What a nanobody needs to hold a helical face of FAM136A

The target is Protein FAM136A from Strongyloidoidea, a name inferred by orthology to a human protein, and the sequence may be only one domain of it: MEKEQKRMMIAVNDFVEQMEKKYFRGVQKTMFECSARCVSDNYSERENVEHCIDTCGNNLQRIQNYLKNELQTLQDQLSRCAMTAYDKAIQKHGKPKSHEDVKKVEKALNEQMPTCVDDHIALLPEIEKRFISDAYNNLQ

The starting binder is a nanobody of 114 residues, numbered sequentially along the chain: QVQLVESGGGLVQAEGSLRLSCLVSGDFLSFATLGWYRQAPGKQREFVARIGFLDTTNYADSVRGRFTISKDNSKKTLYLQMGSLQPEDTAVYYCRLDFPRSYWGQGTQVTVSS

Folding the sequences together gives this model.
């Protein structure tokens, strides 16, 4: 259980690091350049300058929210896979009543979890494809 | 076999801060989502914040920017750092864990005075 959770965390952290380098950093740089132009206006009312700055962040917020939602969905899917593995172990060994029962269930769970994790790591390239088509390519 | 014990509640003045803790004990915790809910007198229990095993966080709009959820897996502890507290935040705060099924703590009272 803990080994497989760590393996999933490493894969997701590496994926997020790559997504930041490939897509997010450039959008963030553009946001800061846009904001700098907003504050260079010495003639507009304060409220208009504030609104200008707010709109500079729309693209970054859009792609951040998209990726956050995709990763939340992935987490929920993996949790359901883990719940299914638990239910199968309970069907085989019964509900644990002792430390020895817990060890049997844990062993059965540990046999199933590598597949759950592998299947969900394999979804990360598909998440990147949807991110590009649905969010990144649609930036203003 | 899963137990959740909240602590850190109390009385605090408006604009104050408080840190809630939830000690998680039990088996099979690695893929669980942990969260905080609250219930004010006469109201339904409402979502406050959650953190998944991928460290993605979600907040209710009413607490976004003021509250921070975090966890320490080595201590098996969930935290809620509450800042800029207002009287409307007065409630019993409950810890929740969702694996293998939904588990709730008994709650800890937070009271914010004006």
């Amino acid at each position: 259980m803990e080994k497989e959770q760590k393996r999933m965390m490493i894969a997701v952290n590496d994926f997020v690091e790559q997504m930041e380098k490939k897509y997010f950093r450039g959008v963030q740089k553009t946001m800061f350049e846009c904001s700098a132009r907003c504050v260079s206006d010495n003639y507009s009312e304060r409220e208009n300058v504030e609104h200008c700055i707010d709109t500079c962040g729309n693209n970054l917020q859009r792609i951040q929210n998209y990726l956050k939602n995709e990763l939340q969905t992935l987490q929920d899917q993996l949790s359901r896979c883990a719940m299914t593995a638990y239910d199968k172990a309970i069907q085989k060994h019964g509900k644990p009543k002792s430390h020895e029962d817990v060890k049997k269930v844990e062993k059965a769970l540990n046999e199933q979890m590598p597949t759950c994790v592998d299947d969900h790591i394999a979804l990360l390239p598909e998440i990147e494809k949807r991110f590009i088509s649905d969010a990144y390519n649609n930036l203003q | 076999q899963v137990q959740l014990v909240e602590s850190g509640g109390g009385l605090v003045q408006a604009e104050g801060s408080l840190r809630l803790s939830c000690l998680v004990s039990g088996d099979f915790l690695s893929f669980a989502t942990l969260g905080w809910y609250r219930q004010a007198p006469g109201k339904q229990r409402e979502f406050v914040a959650r953190i998944g095993f991928l460290d993605t966080t979600n907040y209710a709009d009413s607490v976004r920017g003021r509250f921070t959820i975090s966890k320490d897996n080595s201590k098996k502890t969930l935290y809620l750092q509450m800042g800029s507290l207002q009287p409307e935040d007065t409630a019993v705060y409950y810890c929740r864990l969702d694996f293998p099924r939904s588990y709730w703590g008994q709650g800890t009272q937070v009271t914010v005075s004006s």

Everything below, structures and outcomes alike, is computed by a prediction model; nothing has been measured in an assay.

The site is mostly helical. The target offers greasy side chains such as Met9, Val12, Leu78, Ala82 and Met113, with polar and charged neighbours including Gln5, Lys68, Gln72 and Glu106. The binder meets it with all three CDRs. In CDR1, Phe28 lies against the target's Tyr86, Val105, Glu106 and Leu109, while Phe31 sits among Met1, Glu4, Gln5, Leu78, Ala82 and Met113. In CDR2, Phe53 and Leu54 cover the stretch around Gln75, and Thr56 hydrogen-bonds to Gln72. In CDR3, Phe99 and Pro100 rest on Ala82, Met83 and Tyr86. Each candidate below is built on the best design so far, and replaces it only if it is predicted to bind better.

What do the CDR1 and CDR2 substitutions S30I/T56S do to how well the binder recognises the target? Recognition suffers badly, by prediction, and the starting design remains the running best. There, the binder's Ser30 touches the target's Met1 and Gln5, its side chain hydrogen-bonds to the backbone of Glu2, and its own backbone bonds to Gln5. Thr56 bonds to Gln72. The model can't settle on a placement for the variant, so its new contacts can't be read. One plausible reason is that isoleucine cannot make the hydrogen bond serine's side chain made, but the two changes came together.

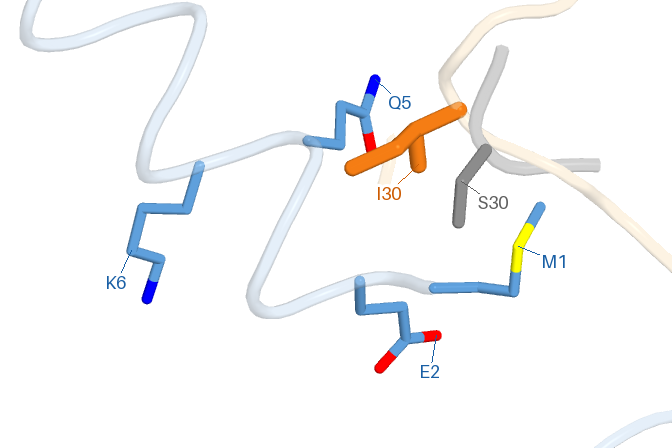
S30I in CDR1, laid onto the earlier design's pose, near the target's Met1, Glu2, Gln5 and Lys6; the old side chain is gray, the new one orange and the target's residues blue. Throughout, dashed lines are the polar contacts of just the one model drawn; the description keeps to bonds found in a majority of the models.

Is the binder improved by F28I, also in CDR1? It appears not; predicted binding hardly changes, and the substitution is not carried forward. Phe28 lies against the target's Tyr86, Val105, Glu106 and Leu109, and the smaller isoleucine keeps no steady contact with any of them. The binder's neighbouring Leu29 now reaches Tyr86 and Glu106, which may make up for part of the loss.

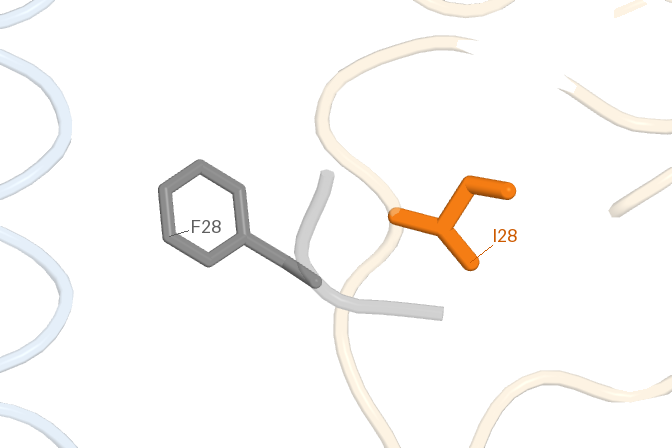
F28I, with the old binder laid onto the new pose; no target residue is close enough to be drawn.

Is there any binding benefit from A32G/R101Q, one substitution in CDR1 and one in CDR3? Yes, a predicted benefit, and this pair becomes the running best. The binder's Arg101 sat near the target's Lys95, positive facing positive. Glutamine is neutral, so relief of that repulsion is a reasonable inference. Residue 32 makes no steady contact before or after, though its share in the gain can't be separated. Elsewhere, Ser30 now bonds to Gln5 through its side chain rather than its backbone, Phe31 reaches Val117, and Phe53 reaches Gln5.

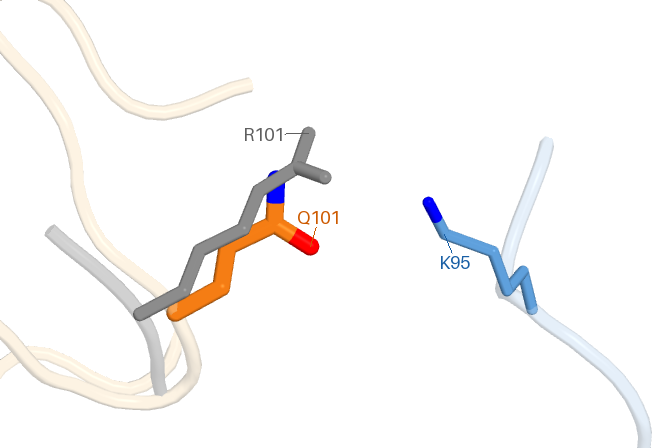
R101Q in CDR3, with the target's Lys95.

How does F31E/R50G affect recognition? It suffers greatly in the prediction, so the running best stays. Phe31 is the binder's most deeply engaged side chain, touching the target's Met1, Glu4, Gln5, Leu78, Ala82, Met113 and Val117, while its backbone bonds to Ser79. Arg50, in CDR2, only grazes Gln72. No trustworthy placement emerges for the variant. A likely reason is that glutamate brings a negative charge to a largely greasy pocket that already holds the target's Glu4, though R50G may contribute.

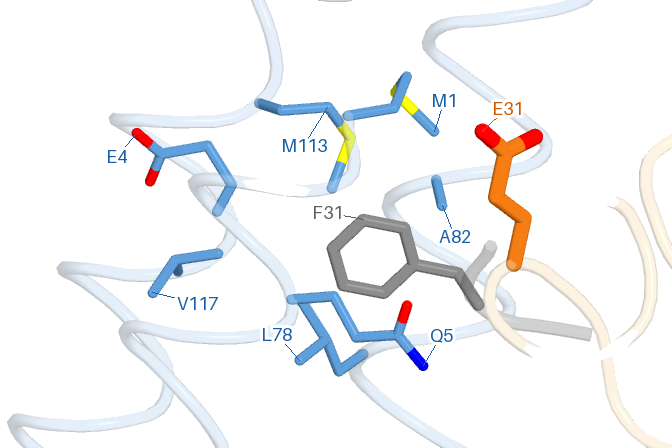
F31E in CDR1, laid onto the earlier design's pose, with the target's Met1, Glu4, Gln5, Leu78, Ala82, Met113 and Val117.

Is the binder improved by T56L, in CDR2? It appears so: the model predicts better binding, and leucine joins the running best. In that design Thr56 had only light contact with the target's Leu71, Gln72 and Gln75. Leucine presses firmly against all three. Since this substitution stands alone, the gain is its own, and the larger greasy surface probably accounts for it.

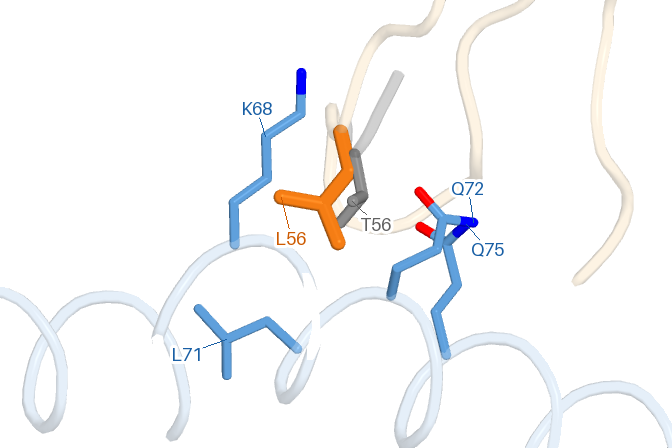
T56L in CDR2, with the target's Lys68, Leu71, Gln72 and Gln75.

Does G52Q/T57D, a pair in CDR2, bring any binding benefit? None; it's a predicted liability, and the running best is unchanged. On paper the contacts look richer. Gln52 lies against the target's Gln72 and Gln75 and bonds to Asp76, where Gly52 had merely brushed Gln75. Asp57 adds a salt bridge to Lys68 while keeping the backbone hydrogen bond that Thr57 made there. The only listed loss is the binder's Phe53 letting go of Ser79, which hardly explains the result.

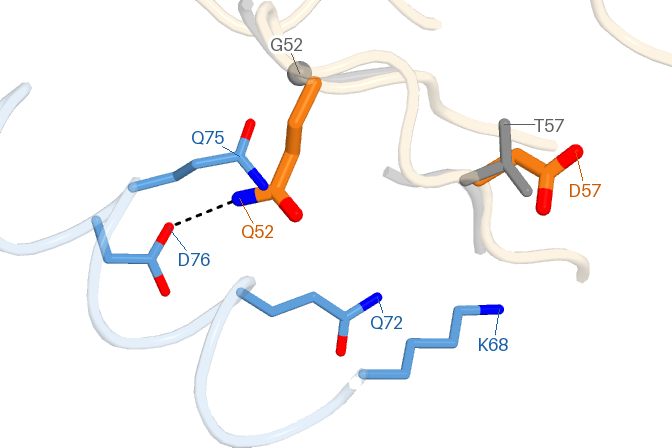
G52Q and T57D in CDR2, with the target's Lys68, Gln72, Gln75 and Asp76.

What happens to recognition when CDR1 is trimmed by D27G/S30G? It suffers, according to the model, and neither glycine is kept. Asp27 had rested on the target's Val102, a contact Gly27 doesn't make. Ser30 had touched Met1 and Gln5 and bonded to Gln5 through its side chain; Gly30 keeps only a backbone hydrogen bond to Gln5. The binder's Phe28 also loses Val105. Losing two side chains' worth of contact is the likely reason, with no way to divide the blame.

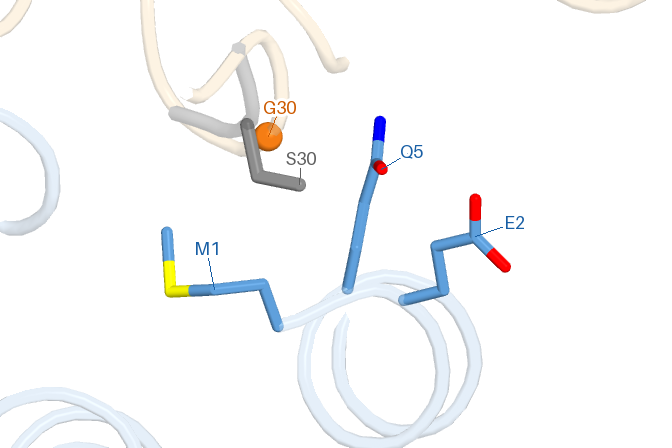
S30G in CDR1, with the target's Met1, Glu2 and Gln5.

Is the binder improved by N58V/P100L, at the edge of CDR2 and in CDR3? It appears not; predicted binding worsens greatly, and the running best holds. Asn58 makes only glancing contact with the target's Lys68 and Gln72, while Pro100 lies against Tyr86. The variant has no dependable placement, so what valine and leucine do there is unknown. Leucine is greasy too, and the old contacts alone don't explain so large a drop.

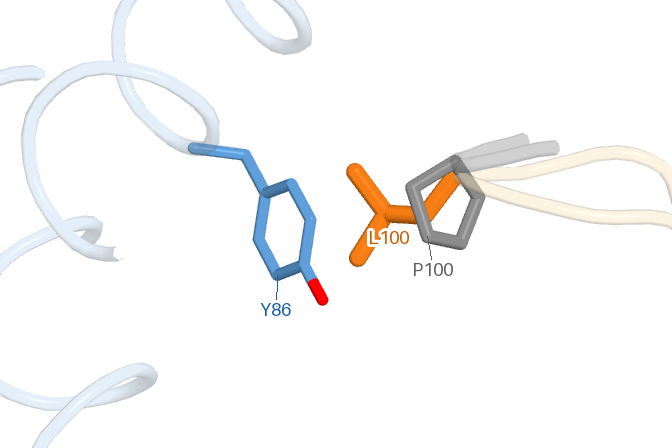
P100L in CDR3, with the target's Tyr86.

Any binding benefit from G52Y alone? None; it is a severe liability in the prediction, and Gly52 stays. The tyrosine does find partners, bonding to the target's Gln72 and lying against Gln72 and Gln75. Meanwhile CDR1 loosens: the binder's Ser30 loses Met1, and Phe31 loses Glu4 and Gln5. A bulky side chain where there was none may be disturbing the fit of the neighbouring loop.

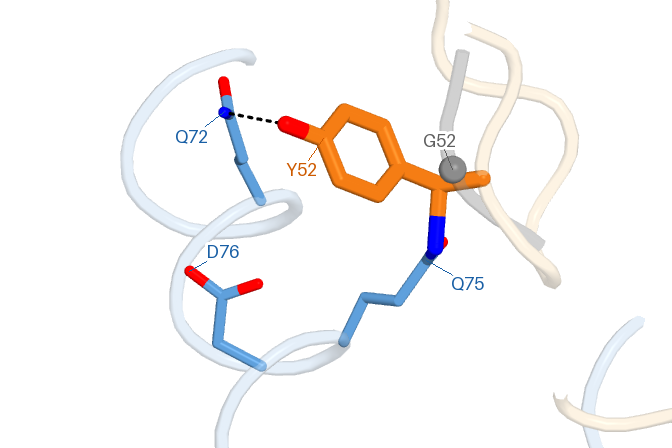
G52Y in CDR2, with the target's Gln72, Gln75 and Asp76.

How well does the binder recognise the target with G52R/P100D? Far less well, the model predicts, and the running best is untouched. Gly52 had barely met the target's Gln75, and Pro100 had rested on Tyr86. The model commits to no placement for the new side chains. Swapping compact, nonpolar proline for charged aspartate beside an aromatic ring may hurt, but the large arginine at 52 is an equally fair suspect.

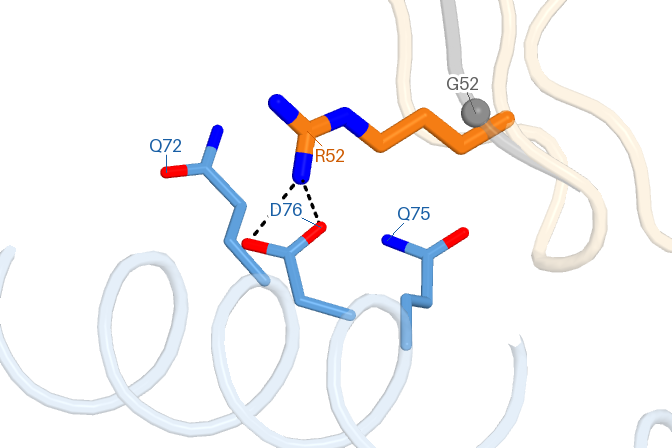
G52R in CDR2, with the target's Gln72, Gln75 and Asp76.

Is the binder improved by F31L/G52Y? It appears not; predicted binding is again far worse, and both original residues remain. Phe31 had filled the pocket formed by the target's Met1, Glu4, Gln5, Leu78, Ala82 and Met113, with its backbone bonded to Ser79. The variant's placement is too uncertain to show what Leu31 touches. G52Y was already very damaging alone, so this candidate says little about leucine at 31.

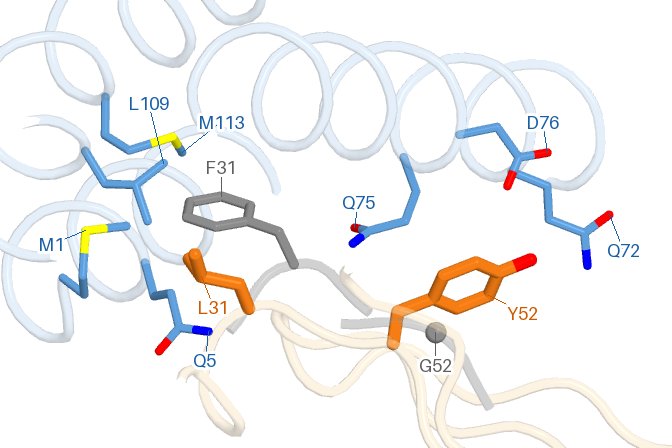
F31L and G52Y, with the target's Met1, Gln5, Gln72, Gln75, Asp76, Leu109 and Met113.

Any binding benefit from N58D, at the edge of CDR2? No benefit, no harm, by prediction; the running best keeps asparagine. Asn58 only skimmed the target's Lys68 and Gln72, and Asp58 skims Gln72 alone. The binder's Leu56 also loses Gln75. A position with such light contact would be expected to matter little, at least for this change.

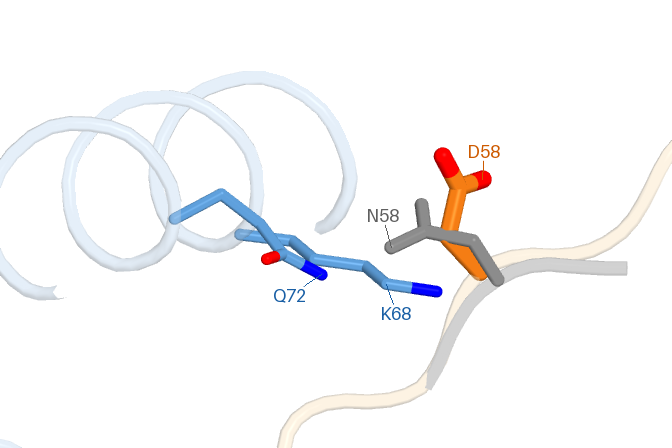
N58D in CDR2, with the target's Lys68 and Gln72.

What does the CDR2 pair L54F/L56I do for recognition? It improves, the model predicts, and both substitutions enter the running best. Leu54 had touched the target's Met8, Met9, Val12 and Gln75; Phe54 keeps Met8, Val12 and Gln75, trades Met9 for Leu74, and retains the backbone hydrogen bond to Gln75. Ile56 keeps Leu71 and Gln72 and exchanges Gln75 for Lys68. Both new side chains stay greasy, which suits this surface, but the gain can't be assigned to either one.

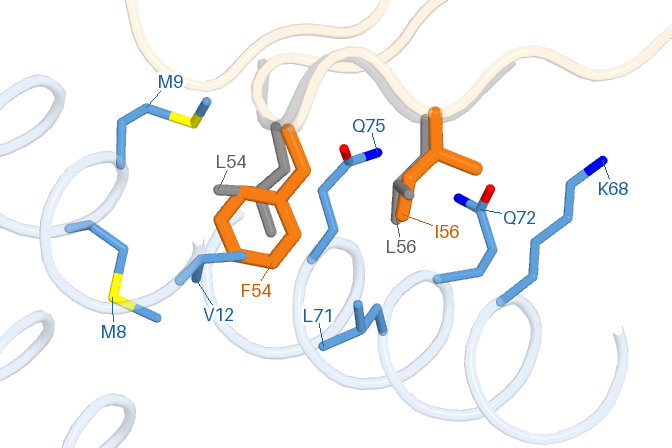
L54F and L56I in CDR2, with the target's Met8, Met9, Val12, Lys68, Leu71, Gln72 and Gln75.

Is the binder improved by G52V/I56P? It appears not; predicted binding falls sharply, and the running best stands. Val52 gains contact with the target's Gln75, but Pro56 loses everything Ile56 held: Lys68, Leu71 and Gln72. The whole binder shifts. Phe53 picks up Met8, while Phe31 gives up Glu4, Gln5 and its backbone bond to Ser79. The lost contact at 56 probably contributes, though Val52 can't be cleared.

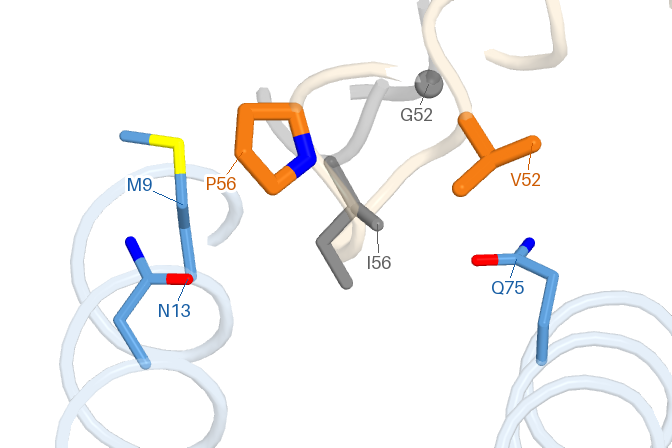
I56P and G52V in CDR2, with the old binder laid onto the new pose, near the target's Met9, Asn13 and Gln75.

Any binding benefit from F31Y/F99P, in CDR1 and CDR3? None; it's a large predicted liability, and neither change is kept. Tyr31 holds on to the target's Met1, Ala82 and the backbone bond to Ser79, and adds Leu109, but loses Glu4, Gln5, Leu78 and Met113. Phe99 had covered Met1, Ala82 and Met83; Pro99 only skims Met83. The binder moves, gaining a salt bridge from Arg50 to Asp76 but bringing Asp27 near Glu106, negative against negative. The loss of aromatic surface at 99 is a likely factor, alongside the change at 31.

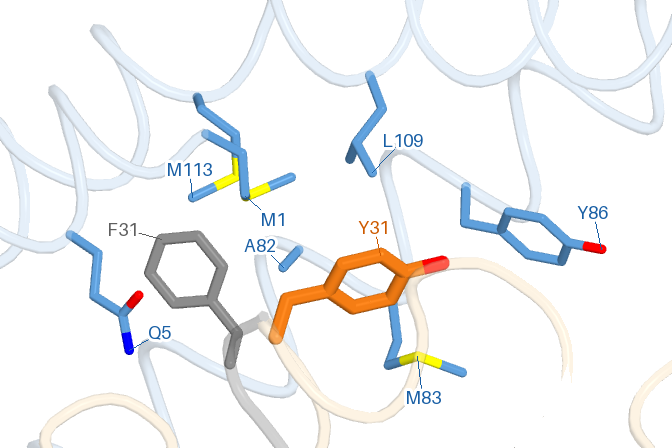
F31Y in CDR1, with the target's Met1, Gln5, Ala82, Met83, Tyr86, Leu109 and Met113.

That was the last candidate. The overall best is the L54F/L56I design, which differs from the start by A32G/L54F/T56I/R101Q and is predicted to bind far better than it: QVQLVESGGGLVQAEGSLRLSCLVSGDFLSFGTLGWYRQAPGKQREFVARIGFFDITNYADSVRGRFTISKDNSKKTLYLQMGSLQPEDTAVYYCRLDFPQSYWGQGTQVTVSS

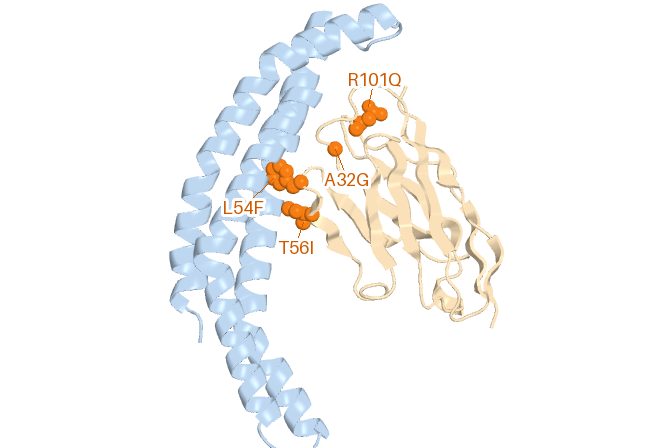
The whole final complex, with the target pale blue, the binder pale orange and the side chains that differ from the start shown as orange spheres.

So what does this target want from a binder? The predictions favor a broad greasy contact, anchored by phenylalanine at 31 in the pocket around the target's Met1, Leu78, Ala82 and Met113. Glutamate, leucine and tyrosine at 31 all came with losses, though never alone. Position 56 wants a greasy, branched side chain against Leu71 and Gln72: leucine helped by itself, isoleucine did well alongside Phe54, and proline fared badly in company. Phenylalanine at 54 suits the patch around Met8, Val12 and Leu74.

Small and polar serine looks best at 30, and Phe99 and Pro100 look worth keeping, though every test of these three was paired. Gly52 is best left alone: tyrosine failed there by itself, and glutamine, arginine and valine failed in pairs, even when they added contacts. Near the target's Lys95, a neutral residue at 101 is favored over a positive one, with the caveat that A32G came along. Positions 28 and 58 each tolerated the one change tested singly, isoleucine and aspartate. Above all, the predictions favor keeping the greasy core seated over collecting extra polar contacts at its edge.